# Shaping a nanobody against a DUF1934 domain

A phenylalanine in a loop, with an aromatic ring available for packing, marked the site studied here on a DUF1934 domain-containing protein from Erysipelotrichaceae. The binder was a nanobody of 117 residues. All structures and binding outcomes below came from computation, not experiment.

Target sequence: MTPMKVHVKLIQQDLLAKETRIIADTDALLKENRLSYFEGNQYRHDISFLEDEIVLQRRGDFSSLTRISHLGNGTSEVSSPYGVMKLDVQLCDYRQEAGRWMVEYKVMDGTDAASHLRLIWEIVYPA

Starting nanobody: QVQLQESGGGLVQAGGSLRLSCKASGIIKYRGKTTWYRQAPGKERELVALIHMFGVTETVDSVKGRFTISRDNVQNTVYLEMNNLKPEDTAVYYCNAYNVFTGADYWGQGTQVTVSS

Modelled complex:
């Protein structure tokens, strides 16, 4: 099955720092429930909203794999040439619509959140 | 909002020592890579030393053996210990922190180090 070329804008809301950043605003490939694109020239993103989980993968000099069950539990694994850190993740919310995917989650360090992010993919399909 | 605050700069005689501090303010813990840069008047900013989240450090050859970077996780602070200072170390020193969970870079406003002969 041939992937579809779309345009994606990834908006990151850092709810701890109260900061909003546009992470990517670029052409992307969409195949079923997987969205693939580059953040600049440095990081490749592969995002999947699957039946039972959401998978967020970012590959670069620091790589991360975040897997979040729809039941609310998950993990985030961050790796580099010097080691691997694996932290628990708590799902706060998610929504998948044709033009807009959203996930909100916390990465946990013990009982405290190390991060609290809302990620929003605005997806524009070809005419 | 997260801000980085450098401190510990000042005027020192050649051969002296200073310790710079880079403390993150706000409610987010730094998690990634902290890098010290310096910029002398009329020159490009250059990397001096860095520390990765797993404690591995790197320093440039011009300061190797004289400068040491370290981290205090309780204080959420990264230090640059500078020994045997030379006039050519005179610069504004900047701290940069990279957060691996958000991809954000944060910069301090810099601290002046002046080494007199």
């Amino acid at each position: 099955m041939t992937p579809m070329k779309v345009h994606v804008k990834l908006i990151q809301q850092d709810l701890l720092a109260k900061e909003t950043r546009i992470i990517a605003d670029t052409d992307a490939l969409l195949k079923e429930n997987r969205l693939s694109y580059f953040e600049g020239n440095q990081y490749r993103h592969d995002i999947s909203f699957l039946e039972d989980e959401i998978v967020l993968q970012r590959r670069g000099d620091f790589s991360s794999l975040t897997r979040i069950s729809h039941l609310g539990n998950g993990t985030s694994e961050v790796s580099s040439p010097y080691g691997v850190m694996k932290l628990d993740v708590q799902l706060c919310d998610y929504r998948q619509e044709a033009g807009r995917w959203m996930v909100e989650y916390k990465v946990m360090d013990g009982t405290d959140a190390a991060s609290h992010l809302r990620l929003i993919w605005e997806i524009v399909y070809p005419a | 909002q997260v801000q980085l605050q450098e401190s510990g700069g000042g005027l020192v005689q050649a051969g002296g020592s200073l310790r710079l501090s880079c403390k993150a303010s706000g409610i987010i813990k730094y998690r990634g890579k902290t890098t010290w840069y310096r910029q002398a008047p009329g020159k490009e900013r250059e990397l001096v030393a860095l520390i990765h989240m797993f404690g591995v450090t790197e320093t440039v050859d011009s300061v190797k053996g004289r400068f040491t970077i370290s981290r205090d996780n309780v204080q959420n602070t990264v230090y640059l210990e500078m020994n045997n200072l030379k006039p050519e170390d005179t610069a504004v020193y900047y701290c940069n922190a990279y957060n691996v969970f958000t991809g954000a870079d944060y910069w301090g406003q810099g601290t002046q180090v002046t080494v007199s002969s």

Numbering runs sequentially along each chain, without an antibody scheme. Each trial changed the running best, initially the starting design, and was compared with it. Changes were always in the nanobody, whose binding loops are CDR1, CDR2 and CDR3.

## Trial 1: position 100

The first change put tyrosine in place of Val100, a CDR3 residue resting against the target's Phe62 and Val78. The predicted effect was a decrease in binding, and the starting design stayed.

Tyrosine reached the same partners, but nearby Thr102 lost its backbone hydrogen bonds to the target's Gln12 and Arg21. The larger ring may have displaced the loop.

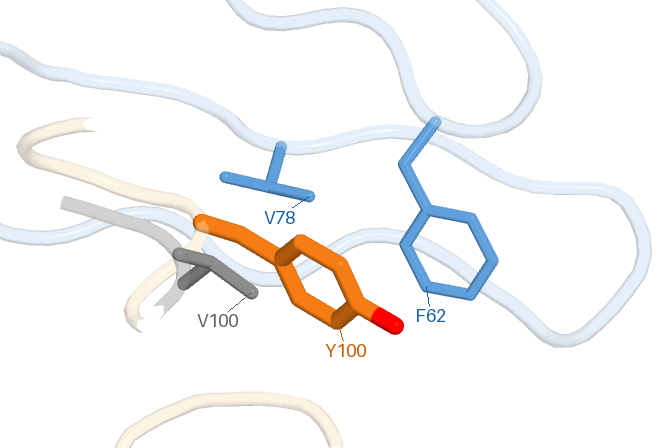
Tyrosine (orange) in place of Val100 (gray), with target residues Phe62 and Val78 in blue. These views use one predicted model apiece and draw its polar contacts as dashes; a bond that most other predictions lack is treated as absent in the text.

## Trial 2: positions 33, 58 and 102

This trial put serine in place of Lys33 (CDR1), glutamine in place of Glu58 (CDR2) and lysine in place of Thr102 (CDR3). On the target, Lys33 had touched Phe62, Glu58 had hydrogen-bonded to Tyr82, and the Thr102 backbone had bonded to Gln12 and Arg21. The variant was predicted to bind far less strongly than the running best and was dropped.

The complex could not be modelled reliably, so no contacts could explain the loss.

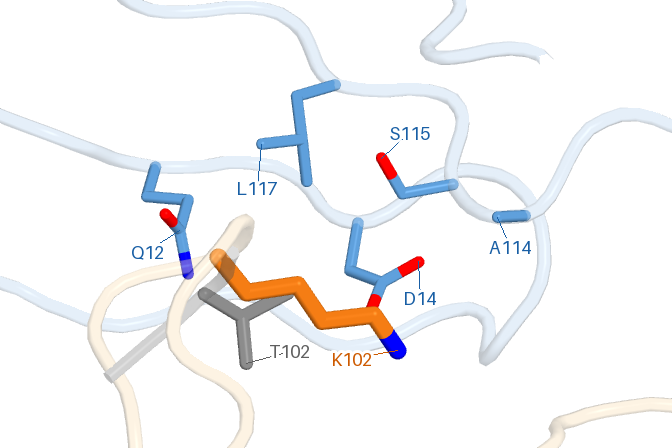
Lysine in place of Thr102, near the target's Gln12, Asp14 and Leu117.

## Trial 3: positions 56 and 106

Here the changes were arginine in place of Val56 (CDR2), which lay against the target's Tyr82, and tryptophan in place of Tyr106 (CDR3), which touched and hydrogen-bonded to the target's Glu19. The pair was expected to impair binding severely and was discarded.

Again no trustworthy arrangement emerged, leaving the cause open.

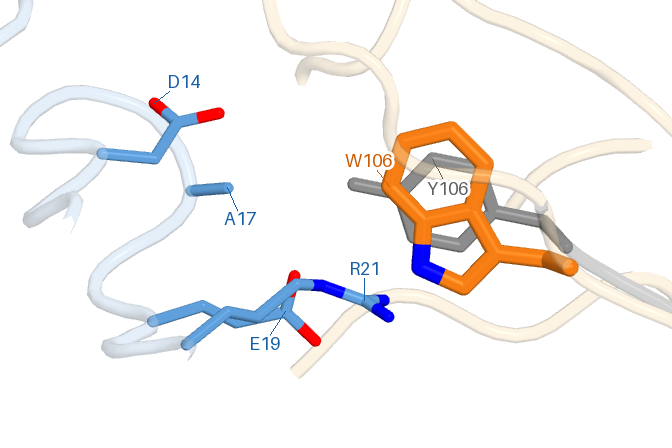
Tryptophan in place of Tyr106, near the target's Glu19 and Arg21.

## Trial 4: positions 54, 98 and 100

This variant had histidine in place of Phe54 (CDR2), phenylalanine in place of Tyr98 (CDR3) and leucine in place of Val100. Phe54 had covered the target from Tyr82 to Met85. Tyr98 had hydrogen-bonded to the target's Tyr43 and Arg58 and, like Val100, touched Phe62. Predicted affinity weakened, and the changes were not kept.

Leu100 preserved valine's contacts, but Phe98 made no lasting ones. His54 touched only Tyr82, bonding to its backbone. Lost nonpolar coverage was a plausible cause, though no change was isolated.

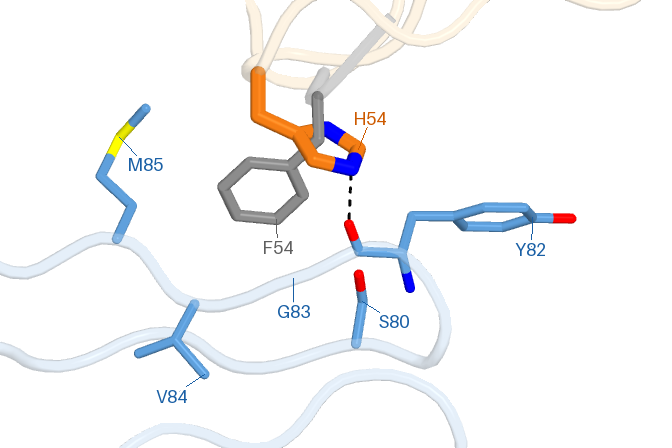
Histidine in place of Phe54, beside target residues Tyr82 to Met85.

## Trial 5: positions 53 and 103

Next came leucine in place of Met53 (CDR2) and arginine in place of Gly103 (CDR3). Met53 had nestled against the target's Phe62, Val78 and Met85, while the glycine backbone bonded to its Arg21. The modelled interaction suffered, so the running best stood.

Leu53 no longer reached Val78, and Arg103 pressed against the target's Arg58. Poorer packing and repulsion between positive charges could each have contributed.

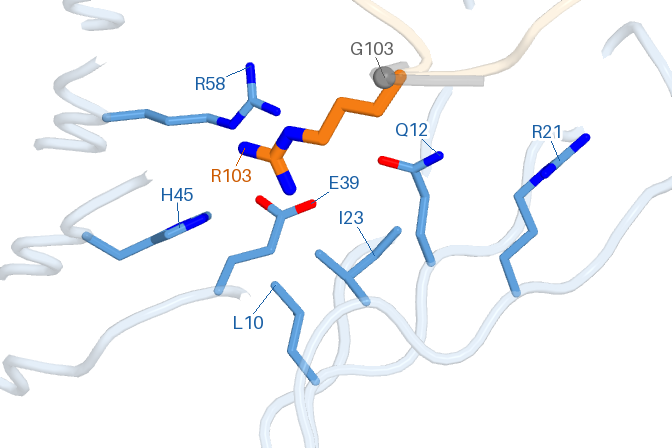
Arginine in place of Gly103, near the target's Arg21, Glu39 and Arg58.

## Trial 6: positions 28 and 101

The changes were valine in place of Ile28 (CDR1), which grazed the target's Ala17, and tyrosine in place of Phe101 (CDR3), which sat on the target's Val78, Met85, Leu87 and Val107. Computed binding decreased, and neither was retained.

Tyr101 kept the same partners, and Val28 lost only a marginal contact. The contacts offered no clear explanation.

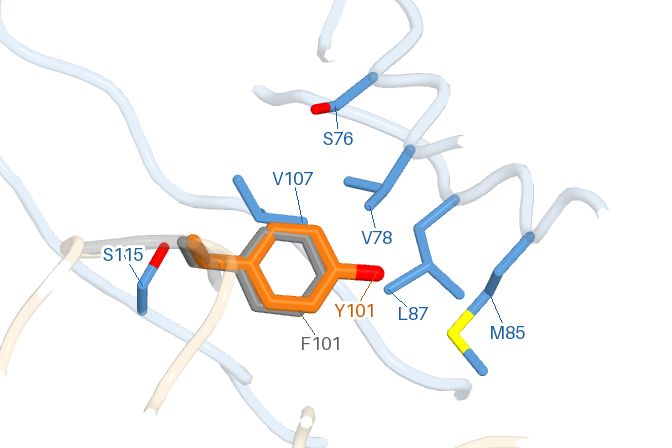
Tyrosine in place of Phe101, among the target's Val78, Met85, Leu87 and Val107.

## Trial 7: position 31

This trial put phenylalanine in place of Arg31, a CDR1 residue that formed a salt bridge with the target's Asp109. The variant was predicted to bind more strongly and became the running best.

Phe31 itself had no persistent target contact. However, the binder's His52 now touched Phe62 and hydrogen-bonded to Ser80, while Phe101 reached Ser115. The benefit was probably indirect, with the loops settling differently. An exposed salt bridge can be worth little, because water also satisfies its charges.

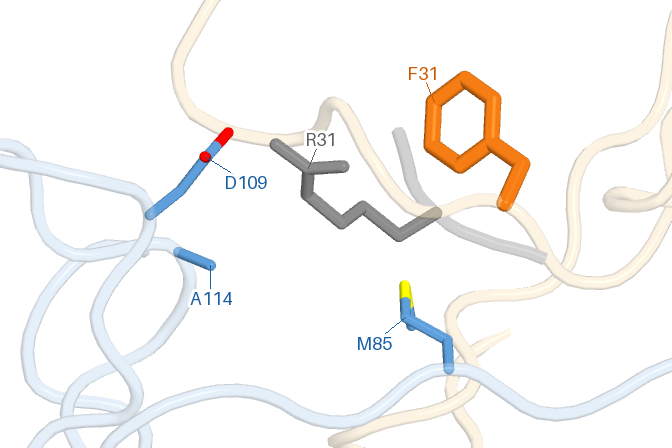
Phenylalanine in place of Arg31, near the target's Met85, Asp109 and Ala114.

## Trial 8: position 56

The sole change was tryptophan in place of Val56, the CDR2 neighbour of the target's Tyr82. It was expected to make little difference to binding, and valine stayed.

Tryptophan also touched only Tyr82, suggesting that there was room for bulk but little extra surface to gain.

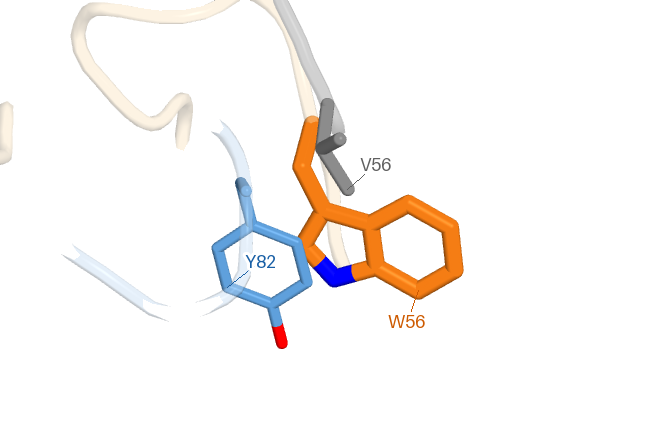
Tryptophan in place of Val56, beside the target's Tyr82.

## Trial 9: positions 103 and 104

CDR3 received threonine in place of Gly103 and arginine in place of Ala104. In the running best, both had only brushed the target's Arg21, and the glycine its Arg58 as well. Predicted affinity improved, and the pair was carried forward.

Thr103 hydrogen-bonded to the target's Glu39 and fitted against Tyr43 and Arg58. Arg104 formed a salt bridge with Glu19, despite lying against the like-charged Arg21. A small neutral group at 103 seemed to suit this mixed-charge surface better than arginine had, though the credit could not be divided between the changes.

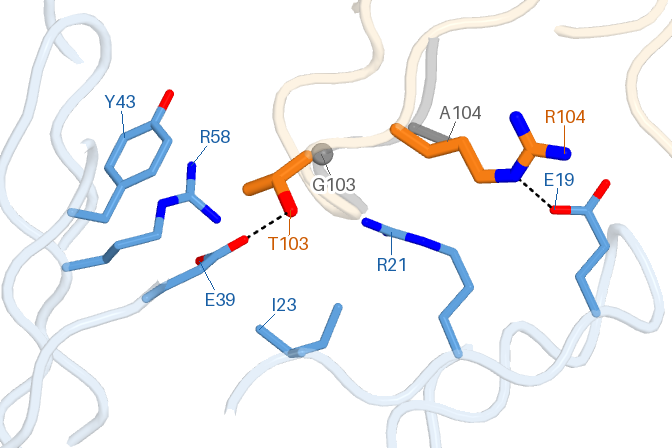
Threonine in place of Gly103 and arginine in place of Ala104, with the target's Glu19, Arg21, Glu39, Tyr43 and Arg58.

## Trial 10: positions 32 and 54

This trial put threonine in place of Gly32 (CDR1), which skimmed the target's Phe62, and arginine in place of Phe54, which spanned the target from Tyr82 to Met85. The modelled interaction suffered greatly, and both changes were dropped.

Thr32 settled against Phe62, but His52 lost that contact. Arg54 made only a hydrogen bond to the Val84 backbone. A flexible, charged chain was probably a poor substitute for a flat ring, although threonine may also have disturbed CDR1.

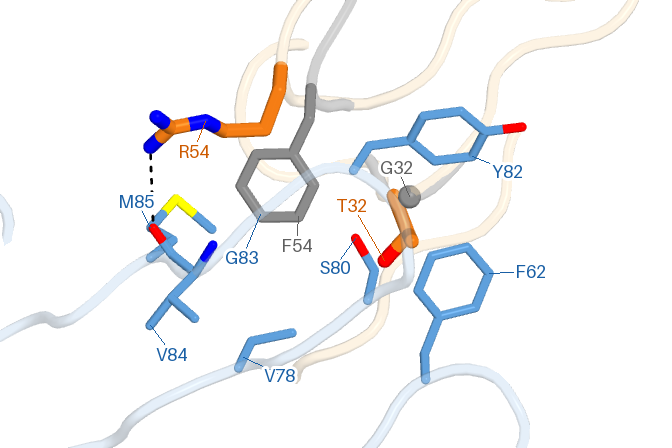
Arginine in place of Phe54 and threonine in place of Gly32, with the target's Phe62 and Tyr82 to Met85.

## Trial 11: positions 54 and 101

The variant carried leucine in place of Phe54 and isoleucine in place of Phe101. The former ring had covered the target from Tyr82 to Met85, and the latter touched its Leu87, Val107 and Ser115. The predicted result was a decrease in binding, so both rings stayed.

Leu54 reached only Gly83, and Ile101 lost Ser115. Nonpolar character alone was apparently insufficient without the breadth of a ring.

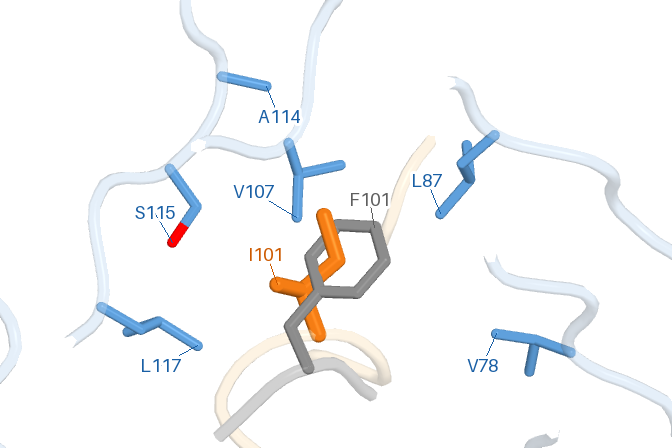
Isoleucine in place of Phe101, near the target's Leu87, Val107 and Ser115.

## Trial 12: positions 34, 98 and 101

The changes were leucine in place of Thr34 (CDR1), phenylalanine in place of Tyr98 and tyrosine in place of Phe101. Thr34 had no regular target partner, Tyr98 bonded to Tyr43 and touched Phe62, and Phe101 met Leu87, Val107 and Ser115. This variant was predicted to bind more strongly than the running best and replaced it.

Leu34 also stayed clear of the target. Phe98 kept Phe62 without the hydrogen bond, while Tyr101 exchanged Leu87 for Val78 and Met85. Both aromatic changes had appeared in earlier losing variants, so their value probably depended on context or accompanying changes.

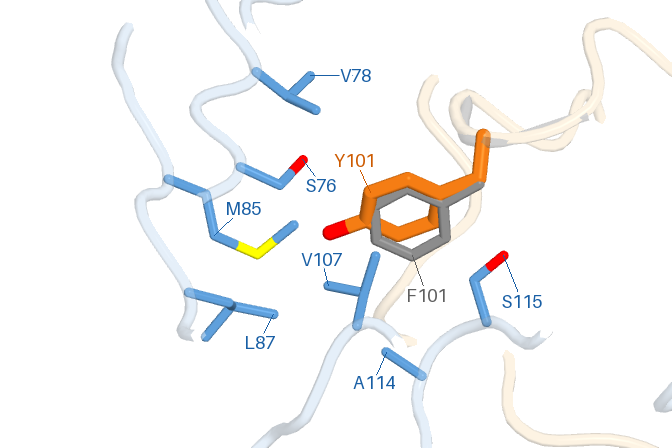
Tyrosine in place of Phe101, with the target's Val78, Met85, Val107 and Ser115.

## Trial 13: position 98

This trial put proline in place of Phe98, which leaned on the target's Phe62. The change was expected to impair binding and was not kept.

Proline lost that contact, and farther along CDR3, Tyr106 let go of the target's Glu19. Removing the ring and constraining the backbone probably both mattered.

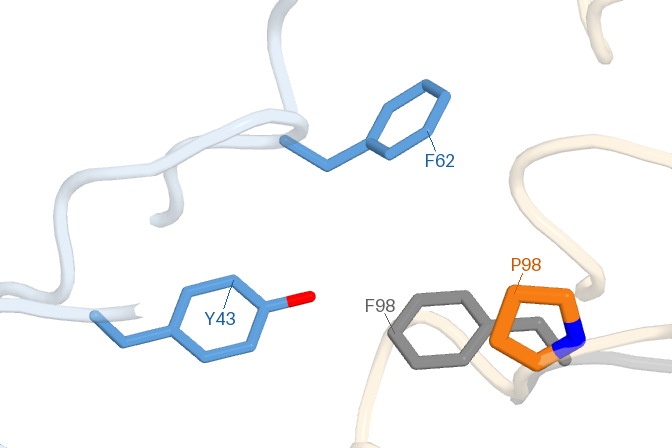
Proline in place of Phe98, near the target's Tyr43 and Phe62.

## Trial 14: positions 54, 58 and 101

Here the binder had serine in place of Phe54, phenylalanine in place of Glu58 and leucine in place of Tyr101. On the target, Phe54 had covered Tyr82 to Met85, Glu58 had grazed Tyr82, and Tyr101 had met Val78, Met85, Val107 and Ser115. Computed affinity weakened sharply, and the running best stood.

Ser54 retained only Tyr82, Phe58 found no stable partner, and Leu101 made merely glancing contacts. The loss of both original rings probably left the nonpolar surface poorly covered.

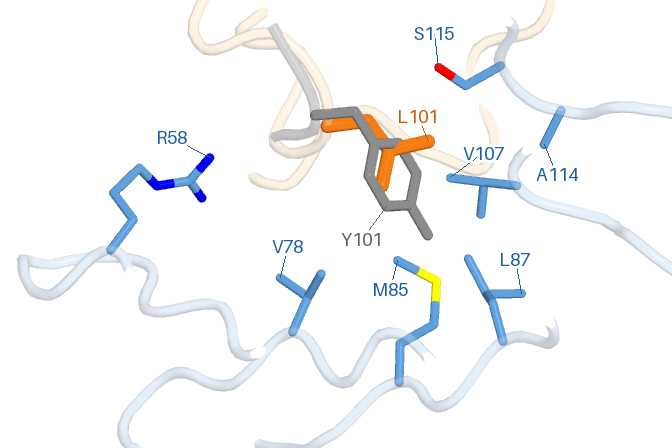
Leucine in place of Tyr101, near the target's Val78, Met85, Leu87 and Val107.

## Trial 15: position 102

The change was serine in place of Thr102, which touched the target's Gln12 and Asp14 and bonded through its backbone to Gln12 and Arg21. The modelled interaction was essentially unaffected, and threonine was retained.

Serine lost the packing but kept the hydrogen bonds, suggesting that the backbone mattered more than threonine's methyl group.

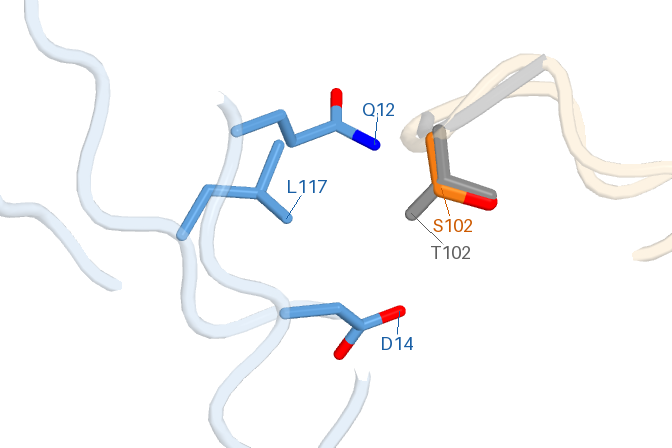
Serine in place of Thr102, near the target's Gln12, Asp14 and Leu117.

## Trial 16: positions 30, 54 and 101

This trial put asparagine in place of Tyr30 (CDR1), isoleucine in place of Phe54 and glycine in place of Tyr101. Tyr30 had touched the target's Met85, Asp109 and Ala114 and hydrogen-bonded to Asp109. The other rings also met Met85 and the surface around it. Predicted binding showed a large decrease, and the variant was discarded.

Asn30 only brushed the target, Ile54 kept just Tyr82 and Gly83, and Gly101 offered only a backbone bond to Arg58. Stripping the aromatic cluster around Met85 was the likely cause.

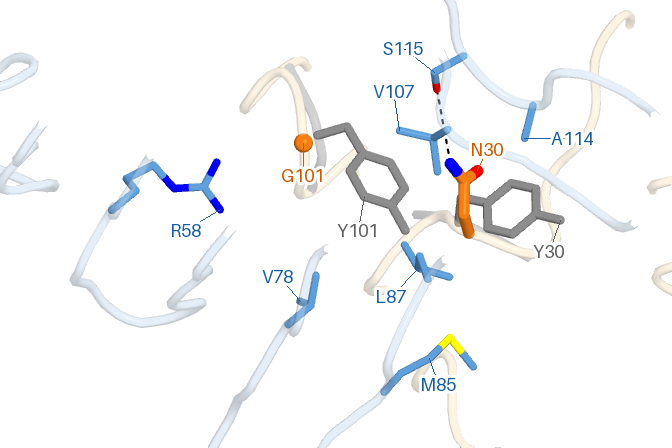
Glycine in place of Tyr101 and asparagine in place of Tyr30, around the target's Met85, Leu87 and Val107.

## Trial 17: positions 101 and 102

CDR3 received histidine in place of Tyr101, which lay on the target's Val78, Met85, Val107 and Ser115, and isoleucine in place of Thr102, whose backbone bonded to Gln12 and Arg21. The variant was predicted to bind far less strongly and was not kept.

His101 made only faint contacts. Ile102 touched Gln12 and Leu117 but lost the hydrogen bond to Gln12, and Tyr106 separated from Glu19. A smaller, more polar ring beside a bulkier neighbour may have unseated the loop.

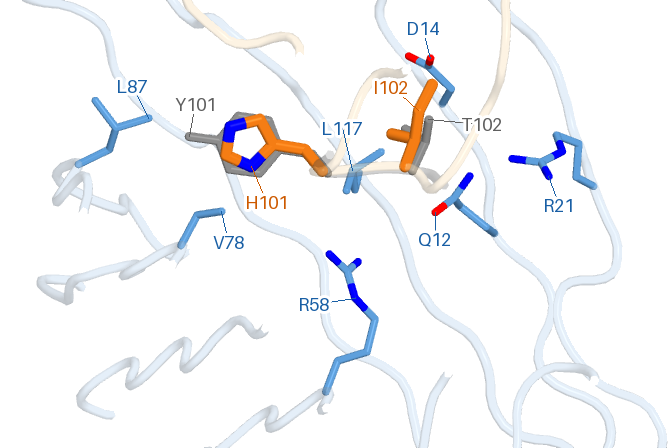
Histidine in place of Tyr101 and isoleucine in place of Thr102, near the target's Gln12, Arg21, Val78 and Leu117.

## The final design

The overall best came from trial 12 and carried Phe31, Leu34, Phe98, Tyr101, Thr103 and Arg104. It was predicted to bind far better than the starting design, with a confidently modelled interface.

Final nanobody: QVQLQESGGGLVQAGGSLRLSCKASGIIKYFGKLTWYRQAPGKERELVALIHMFGVTETVDSVKGRFTISRDNVQNTVYLEMNNLKPEDTAVYYCNAFNVYTTRDYWGQGTQVTVSS

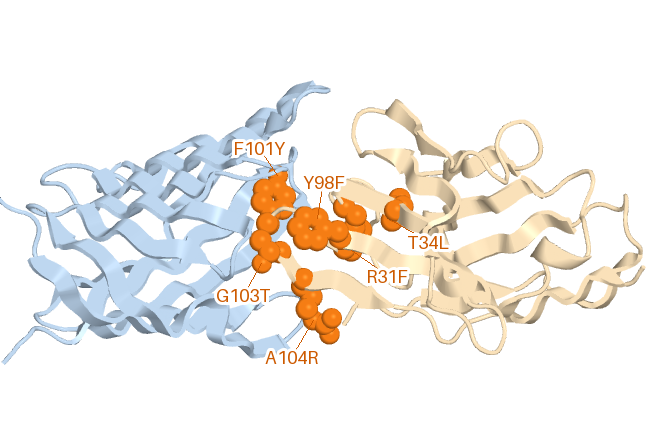
The final complex, with the target pale blue, the binder pale orange and side chains differing from the start as orange spheres.

## What this target wants

The predictions favored broad aromatic side chains around the target's Met85: tyrosine at binder position 30, phenylalanine at 54, and tyrosine or phenylalanine at 101. Around the target's Phe62, they favored a ring at 98 and compact valine at 100, alongside Lys33, His52 and Met53.

On the polar side, they favored a small residue at 102 with its backbone bonded to the target's Gln12 and Arg21, threonine at 103 facing Glu39, and Arg104 and Tyr106 facing Glu19. The target's Asp109 did not require Arg31, and paired with the binder's Lys29 and Tyr30 in the final model.

The predictions argued against tyrosine at 100 and proline at 98. They also disfavored positive charge at 103 and aliphatic, charged or smaller polar replacements at 54 and 101, although those were only tried alongside other changes.